Interviewer: The target is a BPSL0761 family protein from Burkholderiaceae: MMTIPTERTKAVLDTRDFLKILSNAEEVTIPGLVQSVATSLLRHYPLVVDLDISASVLPSIWASPLTLERDEKGVARALRATFRTSTDRK

The starting minibinder is: SSEARYYAGLARLIIRIYENDPEDGARFYQDFMRRQGPEEARRQLLEMADRIEALDPELARQLREKIAEMEEILARRAQ

Folding the sequences together gives this model.
Amino acid sequence: MMTIPTERTKAVLDTRDFLKILSNAEEVTIPGLVQSVATSLLRHYPLVVDLDISASVLPSIWASPLTLERDEKGVARALRATFRTSTDRK
Amino acid sequence: SSEARYYAGLARLIIRIYENDPEDGARFYQDFMRRQGPEEARRQLLEMADRIEALDPELARQLREKIAEMEEILARRAQ
Repeated sequence: MMTIPTERTKAVLDTRDFLKILSNAEEVTIPGLVQSVATSLLRHYPLVVDLDISASVLPSIWASPLTLERDEKGVARALRATFRTSTDRK
Repeated sequence: SSEARYYAGLARLIIRIYENDPEDGARFYQDFMRRQGPEEARRQLLEMADRIEALDPELARQLREKIAEMEEILARRAQ
């Protein structure tokens, strides 16, 4: 099923509300409920390609996912080099 | 209570998922049944409505109504 723009926007707004609910939650409650809500919200959540197209049109709001991937690979490479010595600070 | 507000927030999300597209509501319920088993899933959602009742009786009513509607959709698919 193809996600239309209204479904995508609603998914983003509803996910923000979901995250607010979880951020204020005390300890957990109904097993599986949060997971099922999350699965439903993901159905129409923006894909990587949606973000890439959005970033090309609105670069002041969205960064290209491909640019972020390149930066993360550089960071991961740098972190790997750092962790190679297995720091023993405390 | 913070527990009742937590459940009310989740109930509003479930209802919005259903109202946007009843098939998405049915998919939510089917996934929840897969995780918990059909009898337990139903019991837990109805108990959630019970815990919301004092805070927001109309929301509790709406949640119970949507549970029945999602069950009806799934029953039609099984035919």

Where do they meet?

Designer: The binder's first two helices cover a hydrophobic target patch around F18, I21, L33 and V37, and the loop carrying I30. Polar target residues such as D14, D17, S36 and R43 lie alongside. All structures and binding changes here are computed predictions, not measurements.

Interviewer: Binder R16, in helix 1, forms salt bridges with target D14 and D17. Is binding better or worse after R16N?

Designer: Neither, it is predicted to be similar. Asparagine hydrogen-bonds to D14, while binder N20 loses its bond to target K10. The salt bridges seem dispensable. The starting design remains the baseline, which only an improvement replaces.

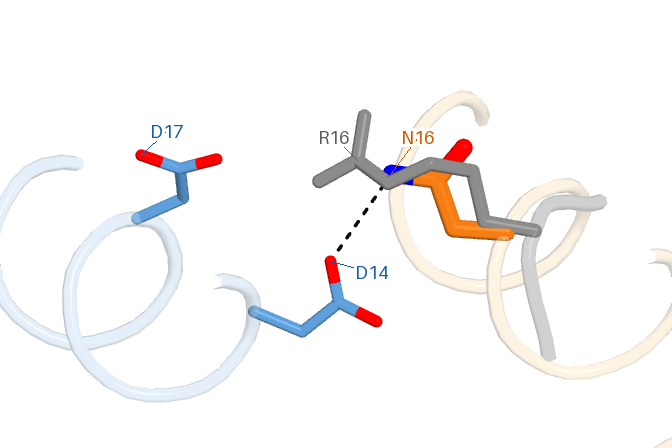
R16N beside target D14 and D17, with the old side chain gray, the new one orange and target residues blue. Dashes in these pictures mark polar contacts in a single prediction; the text goes by what most predictions agree on, which may be fewer bonds.

Interviewer: Binder I17 rests on target L41, and Q44, in helix 3, grazes target I30 and P31. After I17M with Q44L, how well does it bind?

Designer: About as well as before, by prediction. M17 meets target S40 instead, and L44 and binder M48 settle against I30, but binder D24 loses its hydrogen bond to target H44. The changes may offset each other.

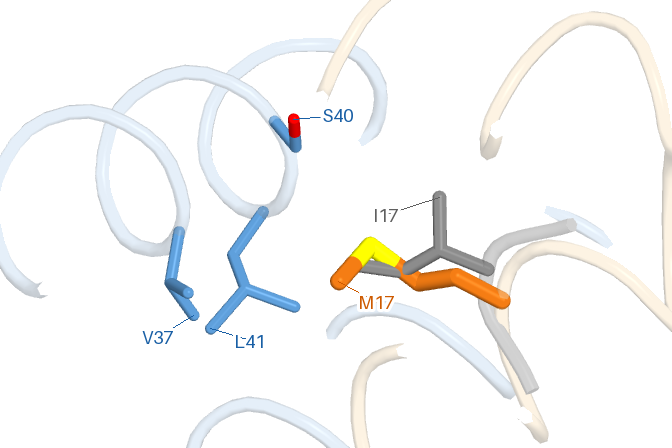
I17M near target V37, S40 and L41.

Interviewer: In helix 2, binder D31 hydrogen-bonds to target S36, and F32 lies against target I30, G32, L33 and S36. Is D31V with F32P a gain or a loss?

Designer: A predicted loss, with no reliable placement on the target. Proline removes an aromatic ring and tends to break helices, while valine cannot keep the side-chain hydrogen bond. Either could be responsible.

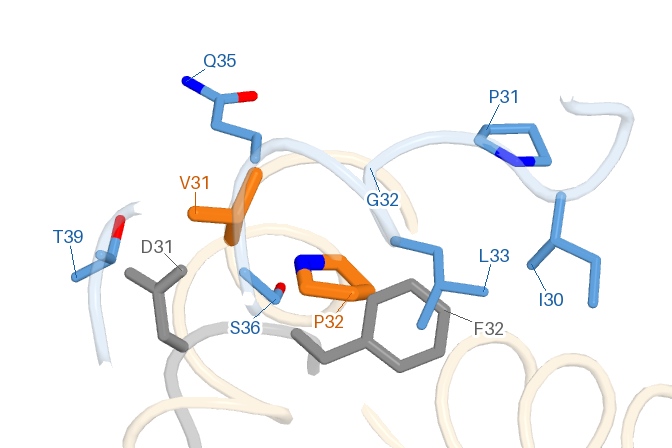
D31V and F32P near target I30, G32, L33 and S36.

Interviewer: Should R16K, replacing the arginine paired with target D14 and D17, go into affinity maturation?

Designer: It's optional; predicted binding seems unaffected. Lysine keeps the positive charge and both salt bridges.

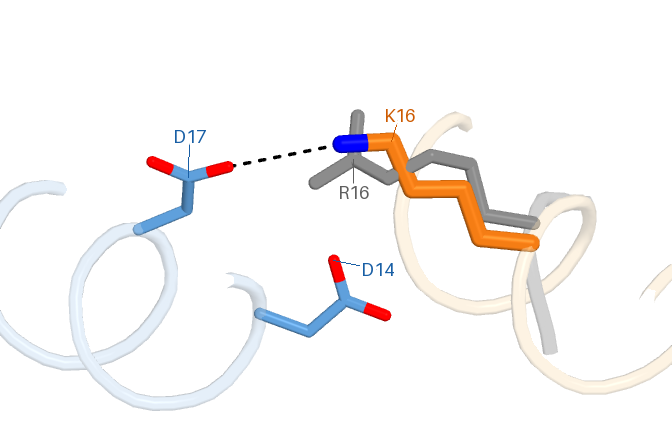
R16K beside target D14 and D17.

Interviewer: Binder R35 lies along target G32 and Q35 and hydrogen-bonds to S36 and T39; D31 also bonds to that S36. How would you classify binding after D31W with R35S?

Designer: Decreased in the model, which leaves the docking uncertain. Serine probably lacks arginine's reach, and tryptophan may crowd the site, but their effects can't be separated.

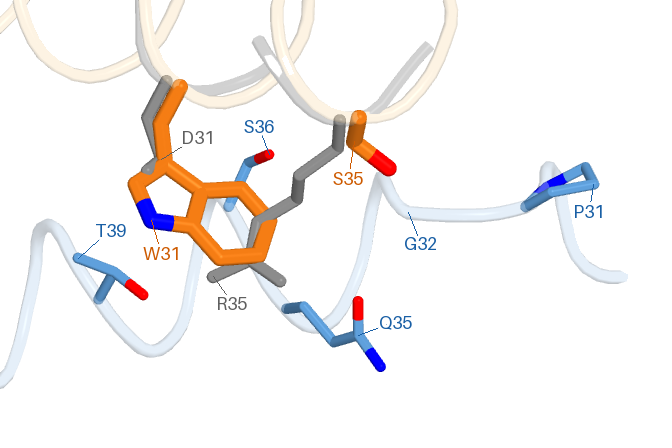
D31W and R35S near target G32, Q35, S36 and T39.

Interviewer: Binder M48, in helix 3, just brushes target L33. What does M48L do?

Designer: It leaves computed binding essentially unchanged. Leucine lightly touches target I30 and L33, so either hydrophobic side chain seems adequate at this margin.

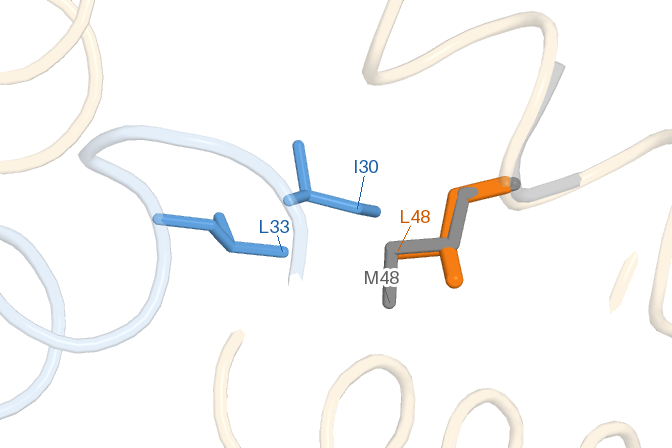
M48L near target I30 and L33.

Interviewer: Binder F28 sits against target L33, S36 and V37. Better or worse after F28A?

Designer: Worse, the prediction says, and the binder has no dependable position. A methyl group can't fill a phenyl ring's space, so the mutation probably hollows out the hydrophobic center of the interface.

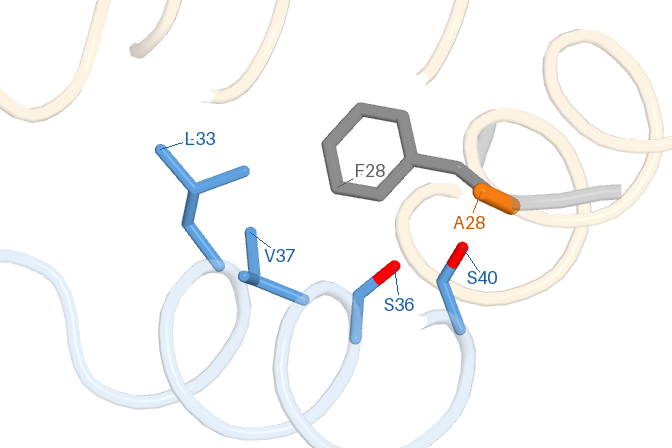
F28A facing target L33, S36, V37 and S40.

Interviewer: Binder S2 is in marginal contact with target E26. How well does the S2G variant bind?

Designer: Probably as well as before, according to the model. Glycine makes no lasting contact, suggesting this tip of helix 1 contributes little.

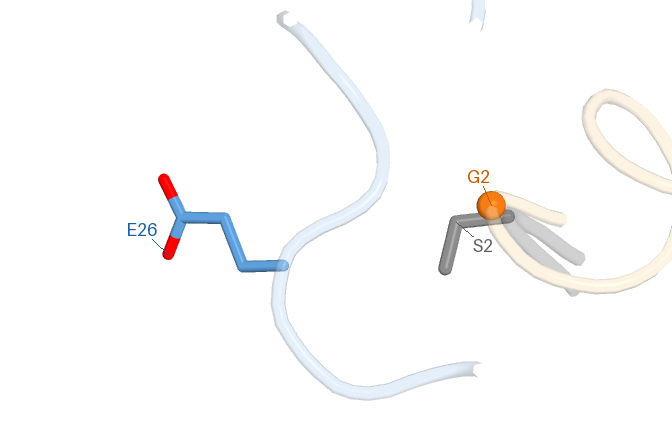
S2G near target E26.

Interviewer: Binder Y7 leans on target I30, and R35 bonds to target S36 and T39. Is Y7F with R35M a gain or a loss?

Designer: A computed loss, and the arrangement of the complex becomes doubtful. Phenylalanine drops only a hydroxyl, while methionine gives up arginine's hydrogen-bonding group. I suspect R35M, though this variant doesn't isolate it.

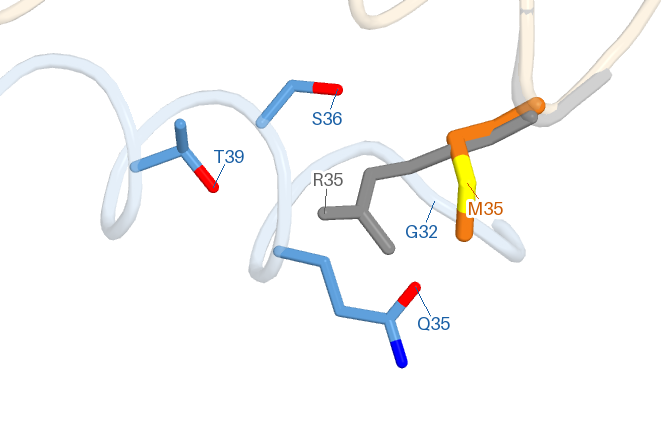
R35M near target G32, Q35, S36 and T39.

Interviewer: Binder D24 forms a salt bridge with target R43 and a hydrogen bond with H44, while R16 pairs with target D14 and D17. Should R16H with D24W go forward?

Designer: No; the pair is predicted to undermine binding, with no trustworthy fit. Since position 16 tolerates other replacements, the likelier cause is bulky tryptophan displacing a well-paired negative charge, but histidine could contribute.

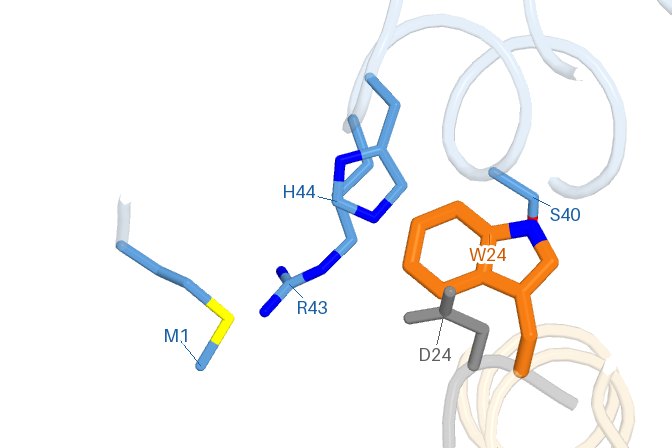
D24W near target S40, R43 and H44.

Interviewer: How would you classify R35Y alone, replacing the arginine bonded to target S36 and T39?

Designer: Predicted binding is decreased, and the model can't place the binder with confidence. This time position 35 alone is responsible. A rigid ring probably can't reproduce arginine's flexible reach and hydrogen bonds, which fits the losses in the serine and methionine variants.

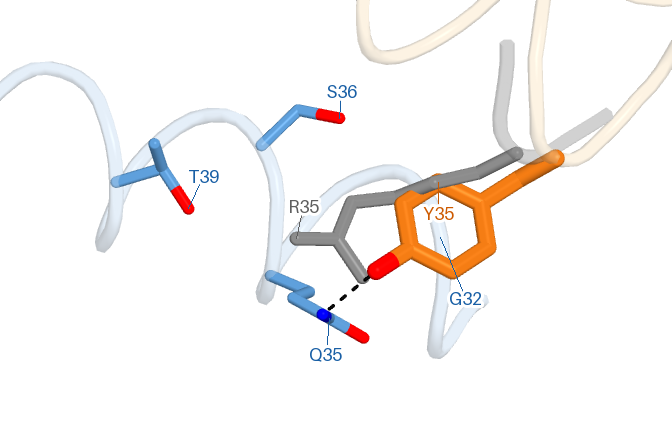
R35Y near target G32, Q35, S36 and T39.

Interviewer: What does Y7M with R16A do, changing the binder residues against target I30 and the D14 and D17 pair?

Designer: It leaves expected binding about the same. M7 still covers I30, and A16 makes a backbone hydrogen bond with target K10, while binder N20 loses its own. Apparently neither the ring at 7 nor the charge at 16 is essential.

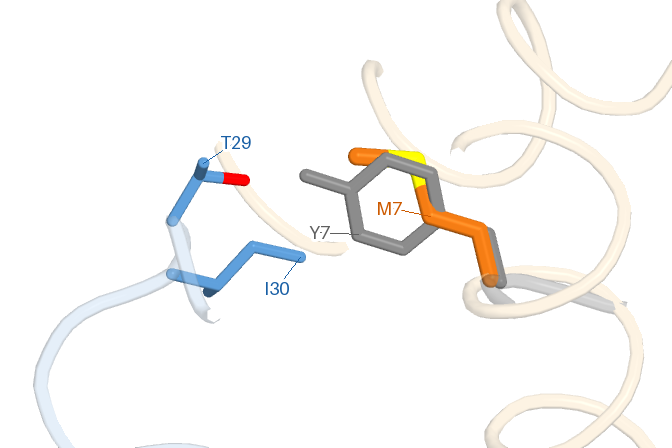
Y7M near target T29 and I30.

Interviewer: Binder L10, in helix 1, nestles against target F18 and I21. Better or worse after L10M?

Designer: Far better, by prediction. Methionine keeps those partners and also reaches target L33, V34 and V37, while binder M48 now presses on target I30. The longer, unbranched side chain probably fills hydrophobic space that leucine leaves open. This variant becomes the baseline.

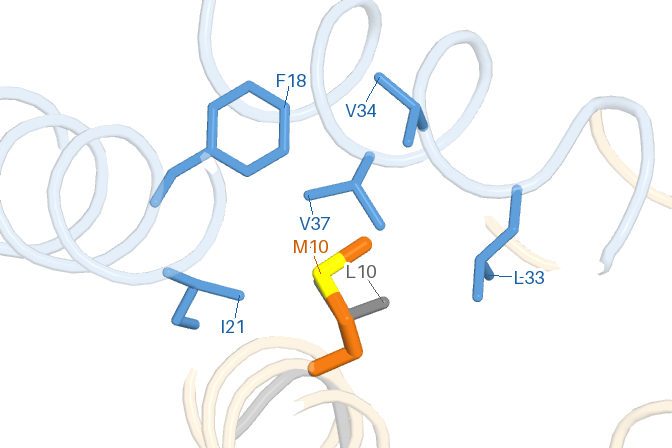
L10M among target F18, I21, L33, V34 and V37.

Interviewer: Binder E47, in helix 3, has no stable contact with the target. How well does the baseline bind with E47Q added?

Designer: Probably less well, the model says. Glutamine makes no stable contact either, so the contacts don't explain the drop. E47 stays.

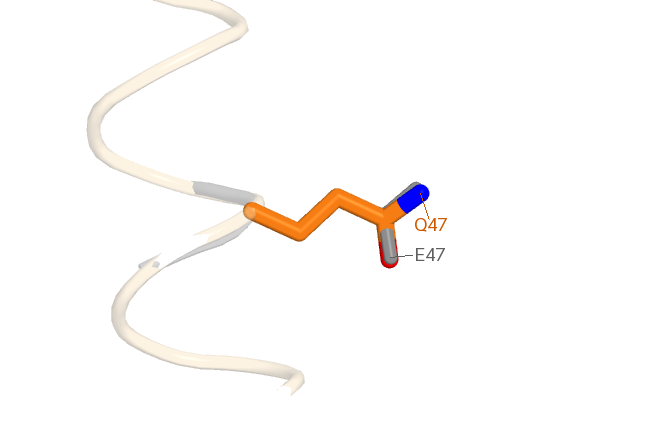
E47Q, with no target residue near enough to be drawn.

Interviewer: Binder Y7 rests on target I30, and Q36, in helix 2, lies against target P31 and hydrogen-bonds to its backbone. Is Y7L with Q36V a gain or a loss?

Designer: A large predicted gain. L7 keeps the I30 contact, whereas V36 only skims target P31 and G32. The backbone bond goes, as does binder N20's bond to target K10. Smaller aliphatic side chains may let the loop sit more comfortably, but the contacts don't show why, and neither mutation can take sole credit. Both join M10 in the baseline.

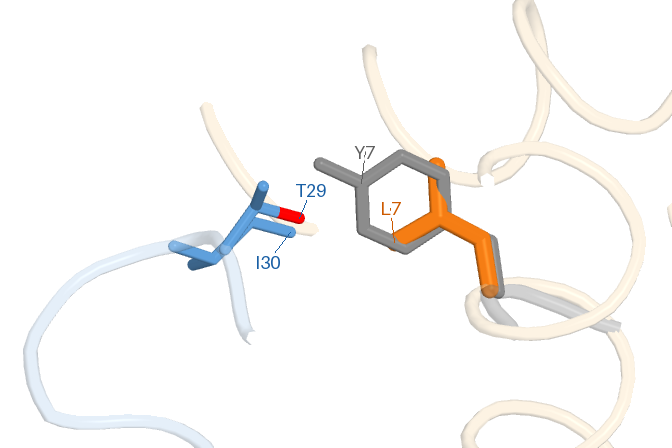
Y7L near target T29 and I30.

Interviewer: In this baseline, binder Q44 sits against target I30, and K66, in helix 4, has no persistent target partner. Should Q44G with K66R go forward?

Designer: No; it seems to weaken modelled binding. G44 hardly reaches I30, and binder F32 and R35 lose contact with target I30 and G32, respectively. Binder N20 regains target K10 and D31 meets target T39, while R66 stays unengaged. Glycine may loosen helix 3 and the packing around the loop, though K66R can't be excluded.

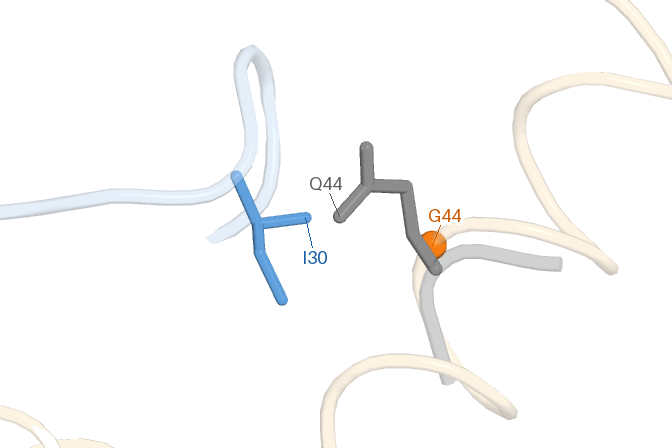
Q44G near target I30.

Interviewer: Binder E3 lightly touches target T29. How would you classify E3R?

Designer: Unchanged, as far as the prediction goes. Arginine finds no steady partner and binder L7 loses contact with target I30, yet the charge reversal seems tolerated at this edge. The baseline stands.

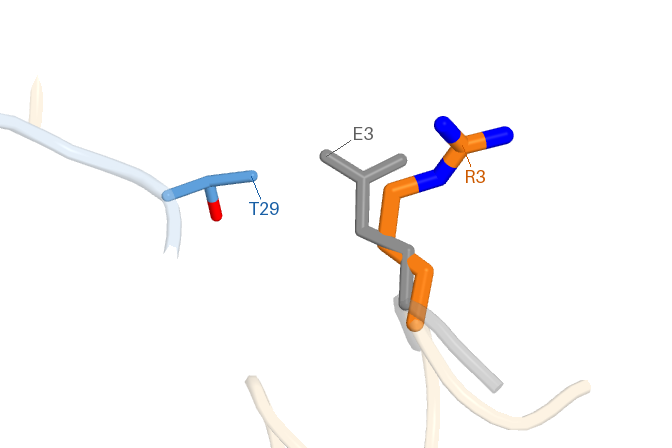
E3R near target T29.

Interviewer: Which design comes out best overall?

Designer: The one carrying Y7L, L10M and Q36V, predicted to bind far better than the start, with a confidently modelled interface: SSEARYLAGMARLIIRIYENDPEDGARFYQDFMRRVGPEEARRQLLEMADRIEALDPELARQLREKIAEMEEILARRAQ

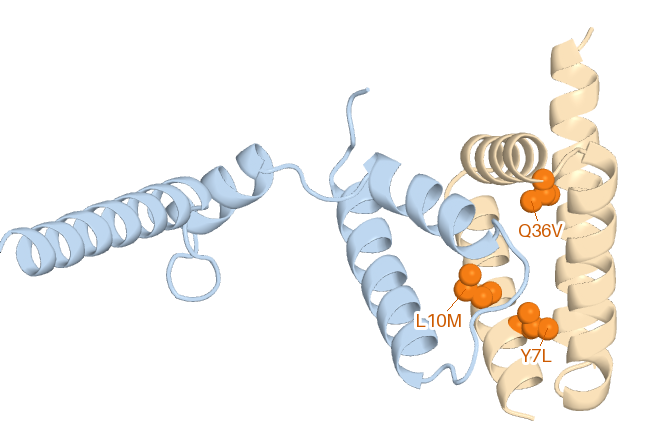
The final complex, with the target pale blue, the binder pale orange and side chains that differ from the start as orange spheres.

Interviewer: So what does this target want from a binder?

Designer: The predictions favor a well-filled hydrophobic center: methionine at binder position 10, reaching from target F18 and I21 to L33, V34 and V37, and a large ring at 28. Beside the target's I30 loop, they favor leucine at 7 together with valine at 36, with F32 and Q44 retained.

Among the binder's polar residues, they favor arginine at 35 for target S36 and T39, and probably aspartate at 24 for target R43 and H44 and at 31 for S36. The evidence for 24, 31, 32 and 44 comes only from paired mutations. Binder positions 2, 3, 16 and 48 appear more forgiving.

They argue against shrinking F28, replacing R35 or making the E47Q change, and, less certainly, against proline or glycine in the contacting parts of helices 2 and 3, or tryptophan in place of those aspartates.